Student: The target is a bacterial BrnT family toxin: MDFEWDEAKNEANRLKHGIDFADAVAIFQGPVVTWHDMRMSYGELREISIGAMANAVIVTLVHTDRSGRRRIISARRASRRERIVYETAL

The starting binder is a nanobody: QVQLQESGGGLVQPGGSLRLSCAASGLFFEFQMNGWFRQAPGKEREFVAMISPLGGSTDYADSVKGRFTISRDNGKNTVYLQMDSLKPEDTAVYYCAASEIVRVTGGGPSRGISWGQGTQVTVSS

Folding the sequences together gives this model.
């Protein structure tokens, strides 16, 4: 799977959430749970995934498919409720 | 696939209220992301409201904030849209939507959104 992102968004995400997109994409090396994000218009198929990074931090990642490449939009630590969903659905 | 069936649409005067219901099938109802969309004649389907898995957060289109409320009853596998202070511009076919949780390794695609058949809401004097 090939990943891409806007580096300015990655920098903003790192400052805001302490997570670099390059580290966040590691969640796809293990089990993830995923939904389609309904807050977006029909023109963009955004997905929300929860998974564990290499350092075991549970992350919520928003991403979309762009012509076979996975575009990362945002990454943050999973909330308590999101962690419950992840742990229960696994 | 989740099966969704809307009900509760109808004709109402401006300023009135309606409550839409969406019966959902399938396992893990409480872990679905659920939402409502609408489509007016000649327009694209637009987002109205969503409720996160476990009901922890909601979000709304700006055009309905303060007037519409999404909720769900996990015991009845039902999602609701309470619509108050209705306006003629709210006239549309309203669709219930669901995104099932998908467990994958390697980042496979989601299953997409499941849609109901729609229920007509008409706001007219």
């Amino acid at each position: 799977m090939d990943f891409e992102w806007d580096e300015a968004k990655n920098e903003a995400n790192r400052l805001k959430h302490g997570i670099d997109f390059a580290d966040a994409v590691a969640i796809f090396q293990g089990p993830v749970v995923t939904w389609h994000d309904m807050r977006m218009s029909y023109g963009e198929l955004r997905e929300i995934s929860i998974g564990a990074m290499a350092n075991a931090v549970i992350v919520t990642l928003v991403h979309t498919d762009r012509s076979g490449r996975r575009r990362i939009i945002s990454a943050r630590r999973a909330s308590r409720r999101e962690r419950i969903v992840y742990e229960t659905a696994l | 696939q989740v099966q969704l069936q809307e009900s509760g649409g109808g004709l109402v005067q401006p300023g009135g209220s309606l409550r839409l219901s969406c019966a959902a099938s399938g396992l893990f109802f409480e872990f679905q992301m659920n939402g409502w969309f609408r489509q007016a004649p000649g327009k694209e389907r637009e987002f109205v409201a969503m409720i996160s898995p476990l009901g922890g957060s909601t979000d709304y289109a700006d055009s309905v904030k303060g007037r519409f409320t999404i909720s769900r009853d996990n015991g009845k596998n039902t999602v609701y849209l309470q619509m108050d202070s209705l306006k003629p511009e709210d006239t549309a076919v309203y669709y219930c939507a669901a995104s099932e949780i998908v467990r994958v390794t390697g980042g496979g695609p989601s299953r997409g959104i499941s849609w109901g058949q729609g229920t007509q809401v008409t706001v007219s004097s």

How does it sit on the toxin?

Tutor: Every structure and outcome here reflects a computed view of the interface, not a measurement. Numbering is sequential along each chain and follows no antibody scheme.

CDR3 runs alongside a target strand, with binder V102, V104 and G106 making backbone hydrogen bonds to target T34, V32 and F28. Target W35 meets binder M33, P53, S99 and I101, while target M38 lies among binder M33, F37, F47, M50, A97 and I113. Each round mutates the incumbent, the best binder so far.

Student: Are S57->D, R103->I and S110->A together good or bad news for binding?

Tutor: Good news: predicted binding rises, and this becomes the incumbent. R103 lay against target A89 and L90, whereas isoleucine meets V33 and A89, a nonpolar patch that plausibly suits it. A110 keeps the backbone hydrogen bond to target E47 and adds packing against W35, H36 and E47. Position 57, previously without a steady contact, now puts a negative charge near target E82, which looks unfavorable. No single mutation can take the credit.

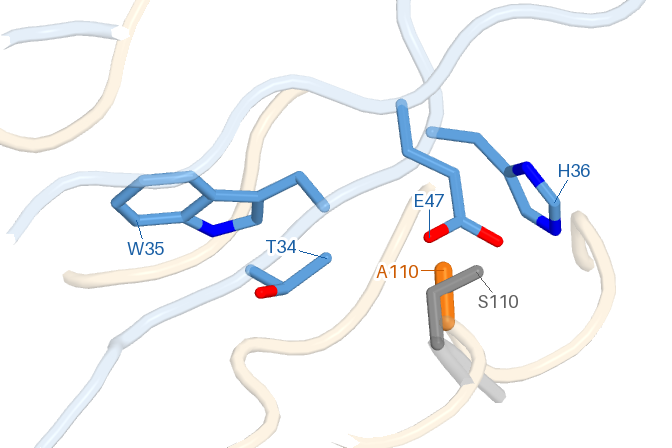
S110->A beside target T34, W35, H36 and E47, with the old side chain gray, the new one orange and target residues blue. The close-ups each come from a single predicted structure, whose polar contacts are dashed; some don't hold up in repeat predictions, and the text doesn't count them.

Student: Would you expect N34->I, I103->A and R111->T to help engagement?

Tutor: No, they should hinder it, so the incumbent stays. A103 only grazes the target patch that isoleucine covered, and T111 loses the backbone hydrogen bond to target H36. Position 34 hardly reaches target M38 either way. Either loss could contribute.

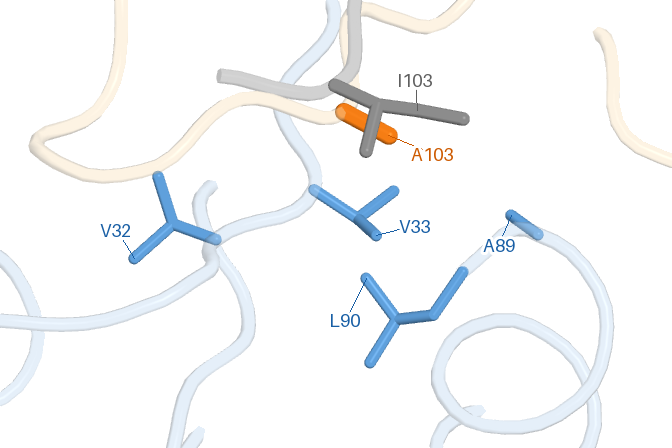
I103->A beside target V32, V33, A89 and L90.

Student: Is the variant with M33->I, E100->G and I101->A a weaker or stronger partner?

Tutor: Weaker, by prediction, and it is dropped. Position 33 loses target I48 and position 101 loses target V33, though both still meet W35. Shorter side chains probably cover this hydrophobic surface less well. Position 100 has little contact before or after, but glycine might loosen the loop.

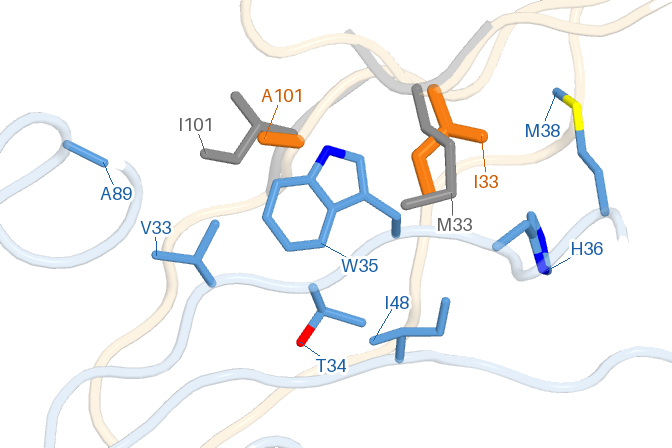
M33->I and I101->A around target V33, W35, M38 and I48.

Student: How does T105->V alter the interaction?

Tutor: It leaves the predicted interaction about the same, so T105 stays. Valine keeps the contact with target G30 and adds P31, while packing elsewhere against target M40 and H36 slips. Threonine's hydroxyl seems dispensable.

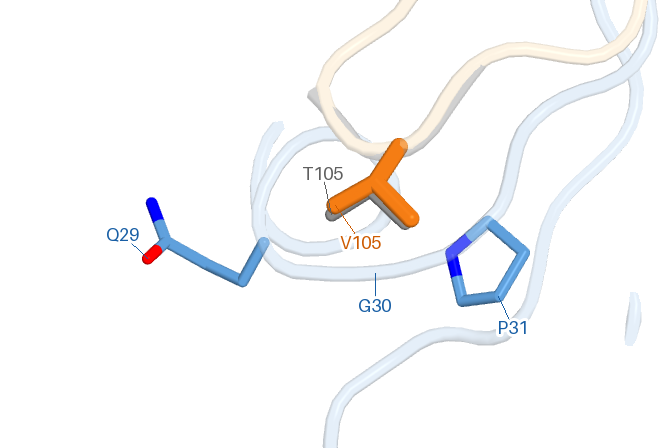
T105->V beside target Q29, G30 and P31.

Student: I wonder whether V102->I, T105->S and A110->N make a weaker or stronger binder.

Tutor: A weaker one, as modelled, and none is kept. N110 retains target H36 but loses W35 and E47, including the hydrogen bond. S105 only brushes target G30, while I102 preserves the backbone pairing with target T34. Asparagine may fit poorly, but these effects are entangled.

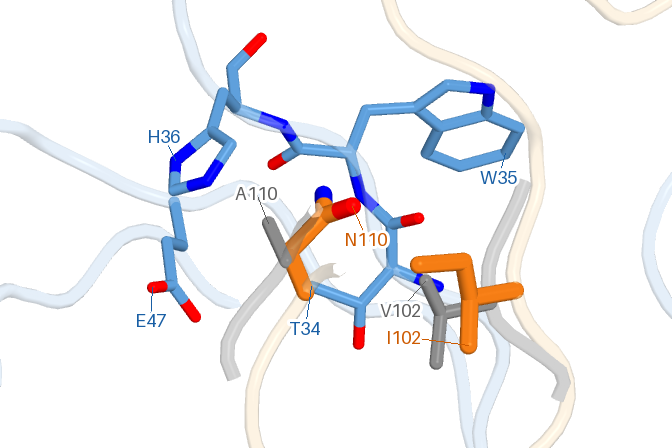
A110->N and V102->I beside target T34, W35, H36 and E47.

Student: What's the binding outcome of A110->Y?

Tutor: A predicted reduction, so alanine stays. Tyrosine still touches target E47 but gives up the hydrogen bond and the packing against W35 and H36. Binder G106 also loses a backbone bond to target G30, suggesting that the large ring displaces the loop.

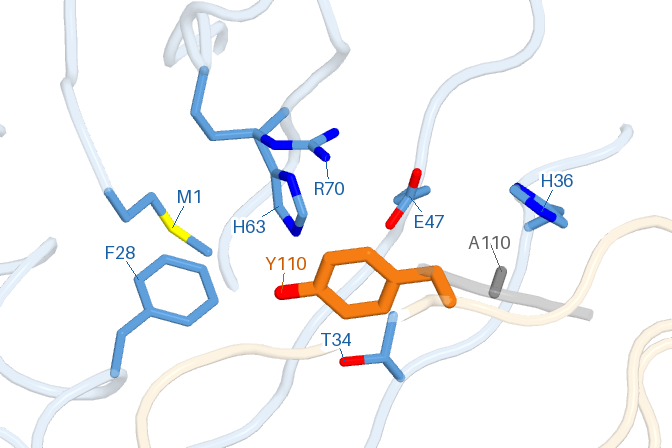
A110->Y among target T34, H36, E47, H63 and R70.

Student: Is S99->N good or bad news?

Tutor: Bad news: predicted binding suffers, and serine stays. Both residues lie against target W35 and H36 and hydrogen-bond to the H36 backbone, so the local contacts don't explain it. Binder M33 does lose target I48, perhaps because the larger asparagine shifts its surroundings.

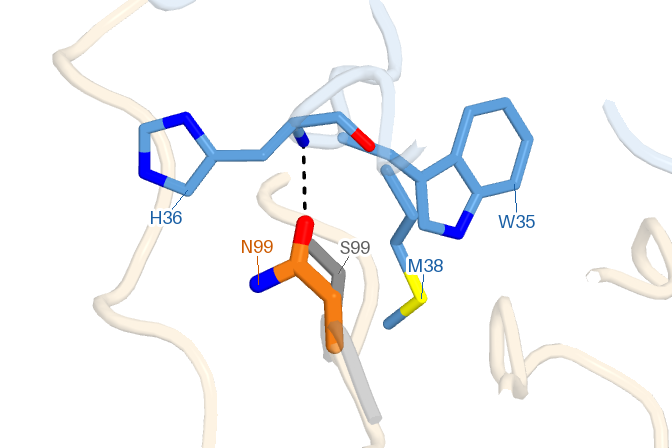
S99->N beside target W35, H36 and M38.

Student: Would you expect V102->I alone to help?

Tutor: No, it is expected to hinder engagement, so valine stays. The backbone bond to target T34 persists, and the contacts offer no explanation. This does mean the earlier setback involving V102->I can't simply be blamed on A110->N.

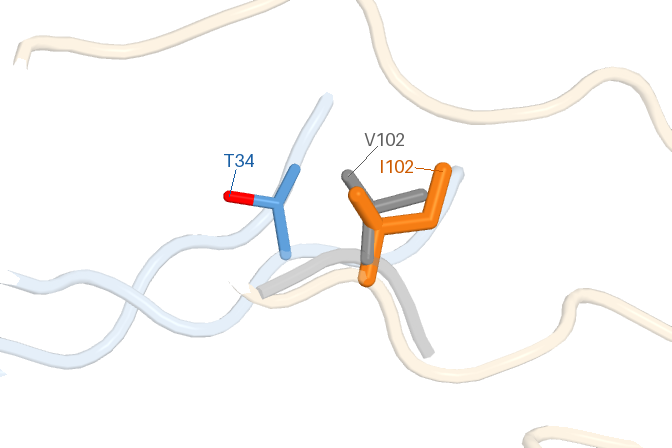
V102->I beside target T34.

Student: Is the G107->P variant a weaker or stronger partner?

Tutor: Stronger, the prediction suggests, and it becomes the incumbent. Glycine only skimmed target F28, V32 and R70, whereas proline's ring rests against M1, F28 and R70. Added nonpolar surface and a stiffer loop may outweigh two losses: binder G106's backbone bond to target G30, and binder F37's contact with target M40.

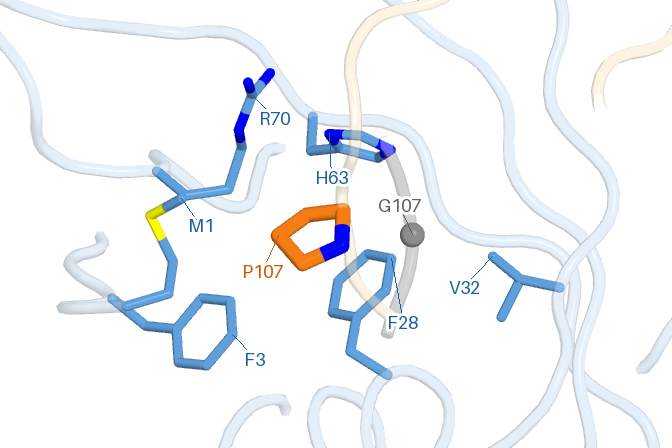
G107->P among target M1, F28, V32 and R70.

Student: How does D59->K alter the interaction?

Tutor: The predicted interaction is diminished, so D59 stays. Aspartate lay against target R39, while lysine finds no lasting contact. The likely reason is that a positive side chain replaces a negative one beside a positive arginine.

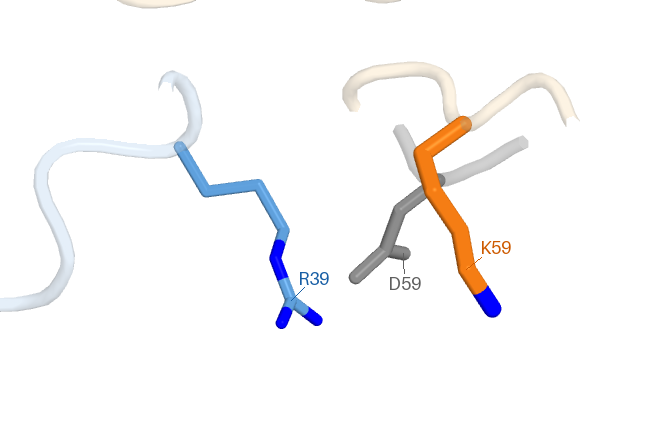
D59->K beside target R39.

Student: Could you tell me whether A97->G weakens or strengthens the binder?

Tutor: Neither; it is predicted to be about equivalent, and A97 stays. Removing the methyl group leaves little contact with target M38, but several other binder residues surround that methionine, which may explain the tolerance.

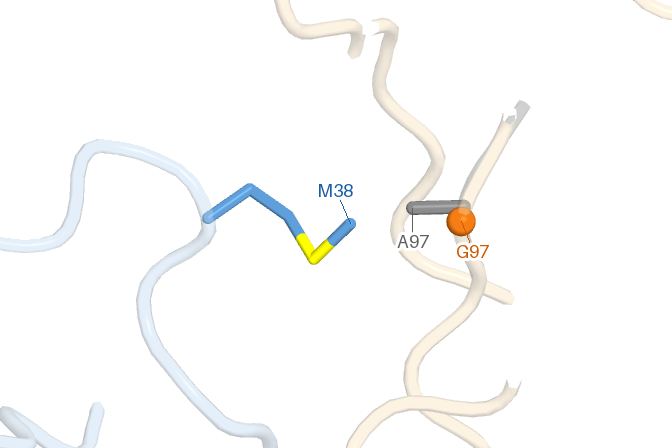
A97->G beside target M38.

Student: What's the outcome of I103->F?

Tutor: A reduction in predicted binding, so isoleucine stays. In this incumbent it rests on target A89, and phenylalanine adds P31, V33 and L90. However, binder P107 loses target R70, and binder A110 loses its hydrogen bond to target E47. The ring may gain its local contacts at the expense of the whole loop's fit.

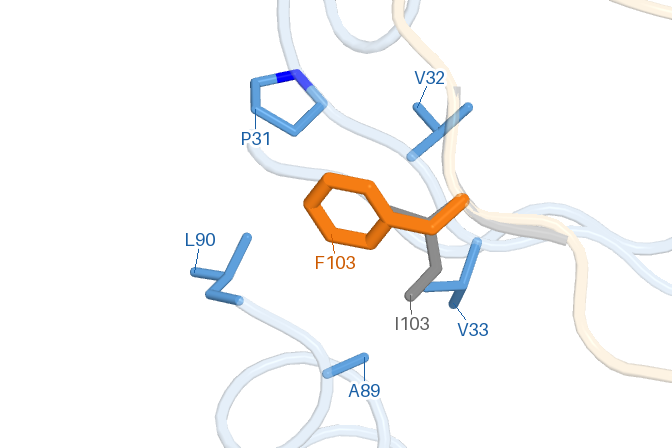
I103->F among target P31, V33, A89 and L90.

Student: Is V104->S good or bad news?

Tutor: Good news: computed binding rises, giving a new incumbent. Both residues pair with target V32 through the backbone, and binder A110 actually loses its packing on target W35 and its bond to E47, so the contacts don't explain the gain. A small polar side chain may simply suit a position that binds through its backbone.

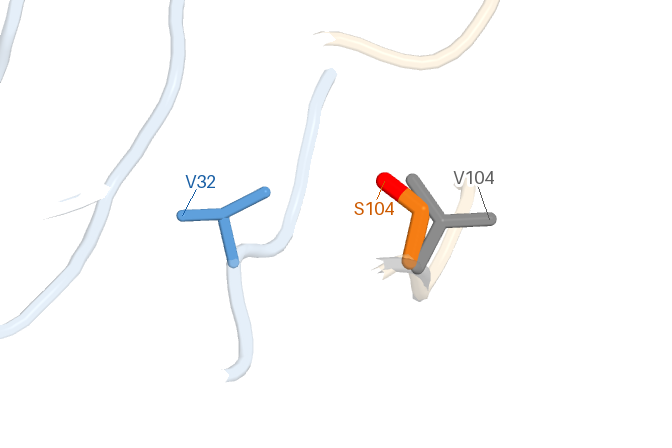
V104->S beside target V32.

Student: Would you expect Q32->S to help?

Tutor: No, modelled engagement seems unaffected, and Q32 stays. Either side chain only grazes target W35, so there is probably little to gain or lose.

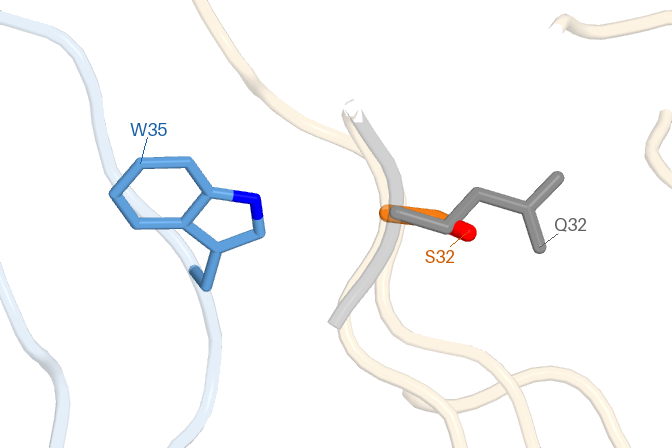
Q32->S beside target W35.

Student: Is the F31->L variant weaker or stronger?

Tutor: Neither, by prediction, so F31 stays. Leucine keeps the backbone hydrogen bond to target W35 and trades V85 and T88 for A89 on the same helix. One hydrophobic contact seems to stand in for another.

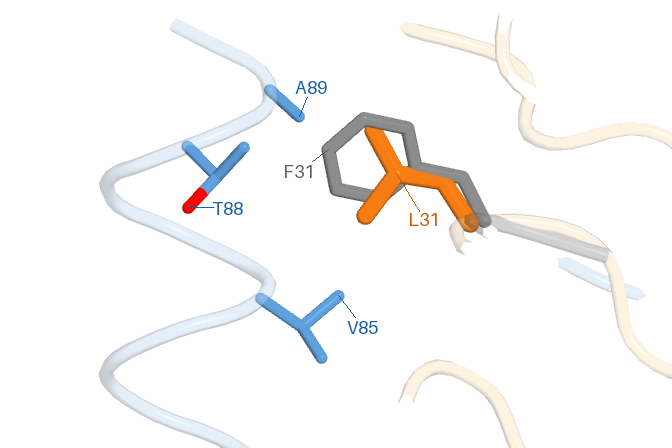
F31->L beside target V85, T88 and A89.

Student: How do F31->L, N34->L and I101->W together alter the interaction?

Tutor: It is greatly diminished in the prediction, and the incumbent stands. L31 and W101 keep their positions' contacts and both add target A89, while binder I103 shifts from A89 to L90. Position 34 still scarcely reaches target M38. Crowding around A89 is plausible. Since F31->L alone is neutral, suspicion falls on the other mutations or the combination.

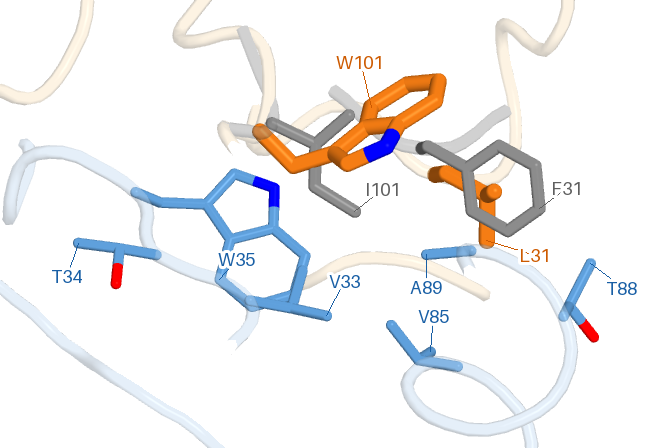
F31->L and I101->W among target V33, W35, V85, T88 and A89.

Student: I wonder whether M33->D, S99->A and G106->D make a weaker or stronger binder.

Tutor: A far weaker one, as computed, so all are dropped. M33 nestled among target W35, M38 and I48. Aspartate keeps M38 and hydrogen-bonds to its backbone, but loses the other two and brings negative charge near target D37. A99 lacks the hydroxyl that bonded to target H36, and D106 loses the backbone bond to target F28. Binder F31 and P53 also lose contacts with target W35. Any of the three mutations could contribute.

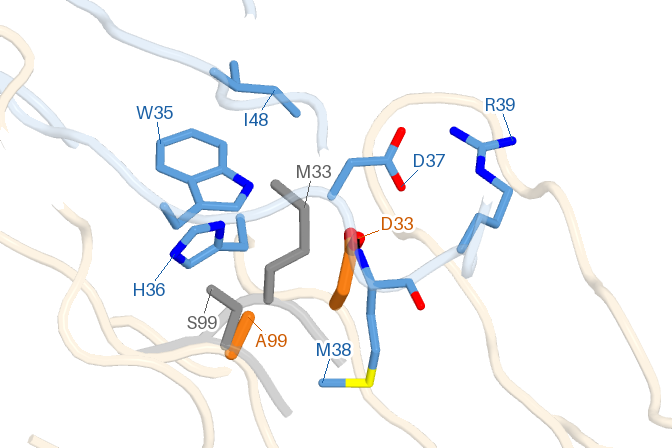
M33->D and S99->A among target W35, H36, D37, M38 and I48.

Student: What's the outcome of I101->V, S104->R and G108->A?

Tutor: A predicted reduction, so the incumbent stays. V101 still meets target V33 and W35, R104 still pairs with target V32, and position 108 remains at the fringe near target E47. The contacts reveal no clear cause.

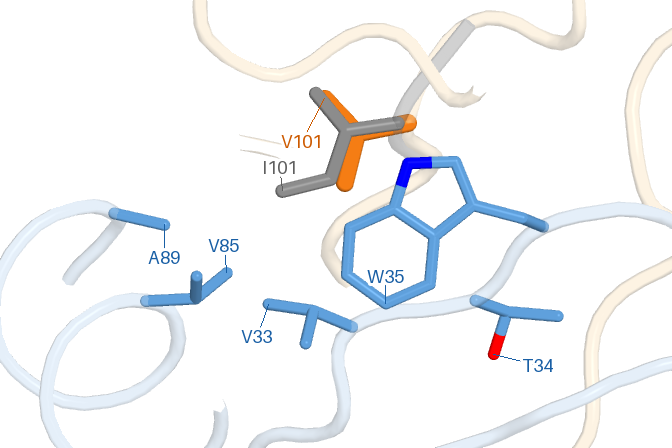
I101->V among target V33, W35, V85 and A89.

Student: Which design comes out best overall?

Tutor: The one carrying S57->D, R103->I, V104->S, G107->P and S110->A. It is predicted to bind far better than the start, with moderate confidence in its interface: QVQLQESGGGLVQPGGSLRLSCAASGLFFEFQMNGWFRQAPGKEREFVAMISPLGGDTDYADSVKGRFTISRDNGKNTVYLQMDSLKPEDTAVYYCAASEIVISTGPGPARGISWGQGTQVTVSS

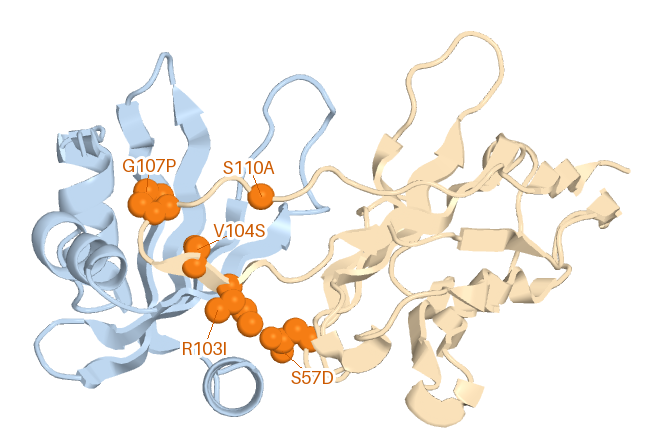
The whole final complex, with the target pale blue, the binder pale orange and side chains that differ from the start as orange spheres.

Student: So what does this target want from a binder?

Tutor: The predictions favor a CDR3 whose backbone pairs with target T34, V32 and F28, using valine at 102, serine at 104 and glycine at 106. They favor proline at 107 against target M1 and F28, serine at 99 bonding to target H36, a small residue at 110 and a medium-sized hydrophobic one at 103.

Around target W35 and M38, they favor hydrophobic cover, including binder M33 and I101, though the evidence for those two comes from combined mutations. Binder D59 suits target R39, forming a salt bridge in the final model. Binder positions 31, 32, 97 and 105 each tolerate a modest change.

They disfavor lysine at 59, aromatic rings at 103 or 110, and even the small enlargements tried at 99 and 102. Less certainly, they also disfavor aspartate at 33 or 106 and tryptophan at 101. Extra contact seems to help only when the rest of the loop still fits.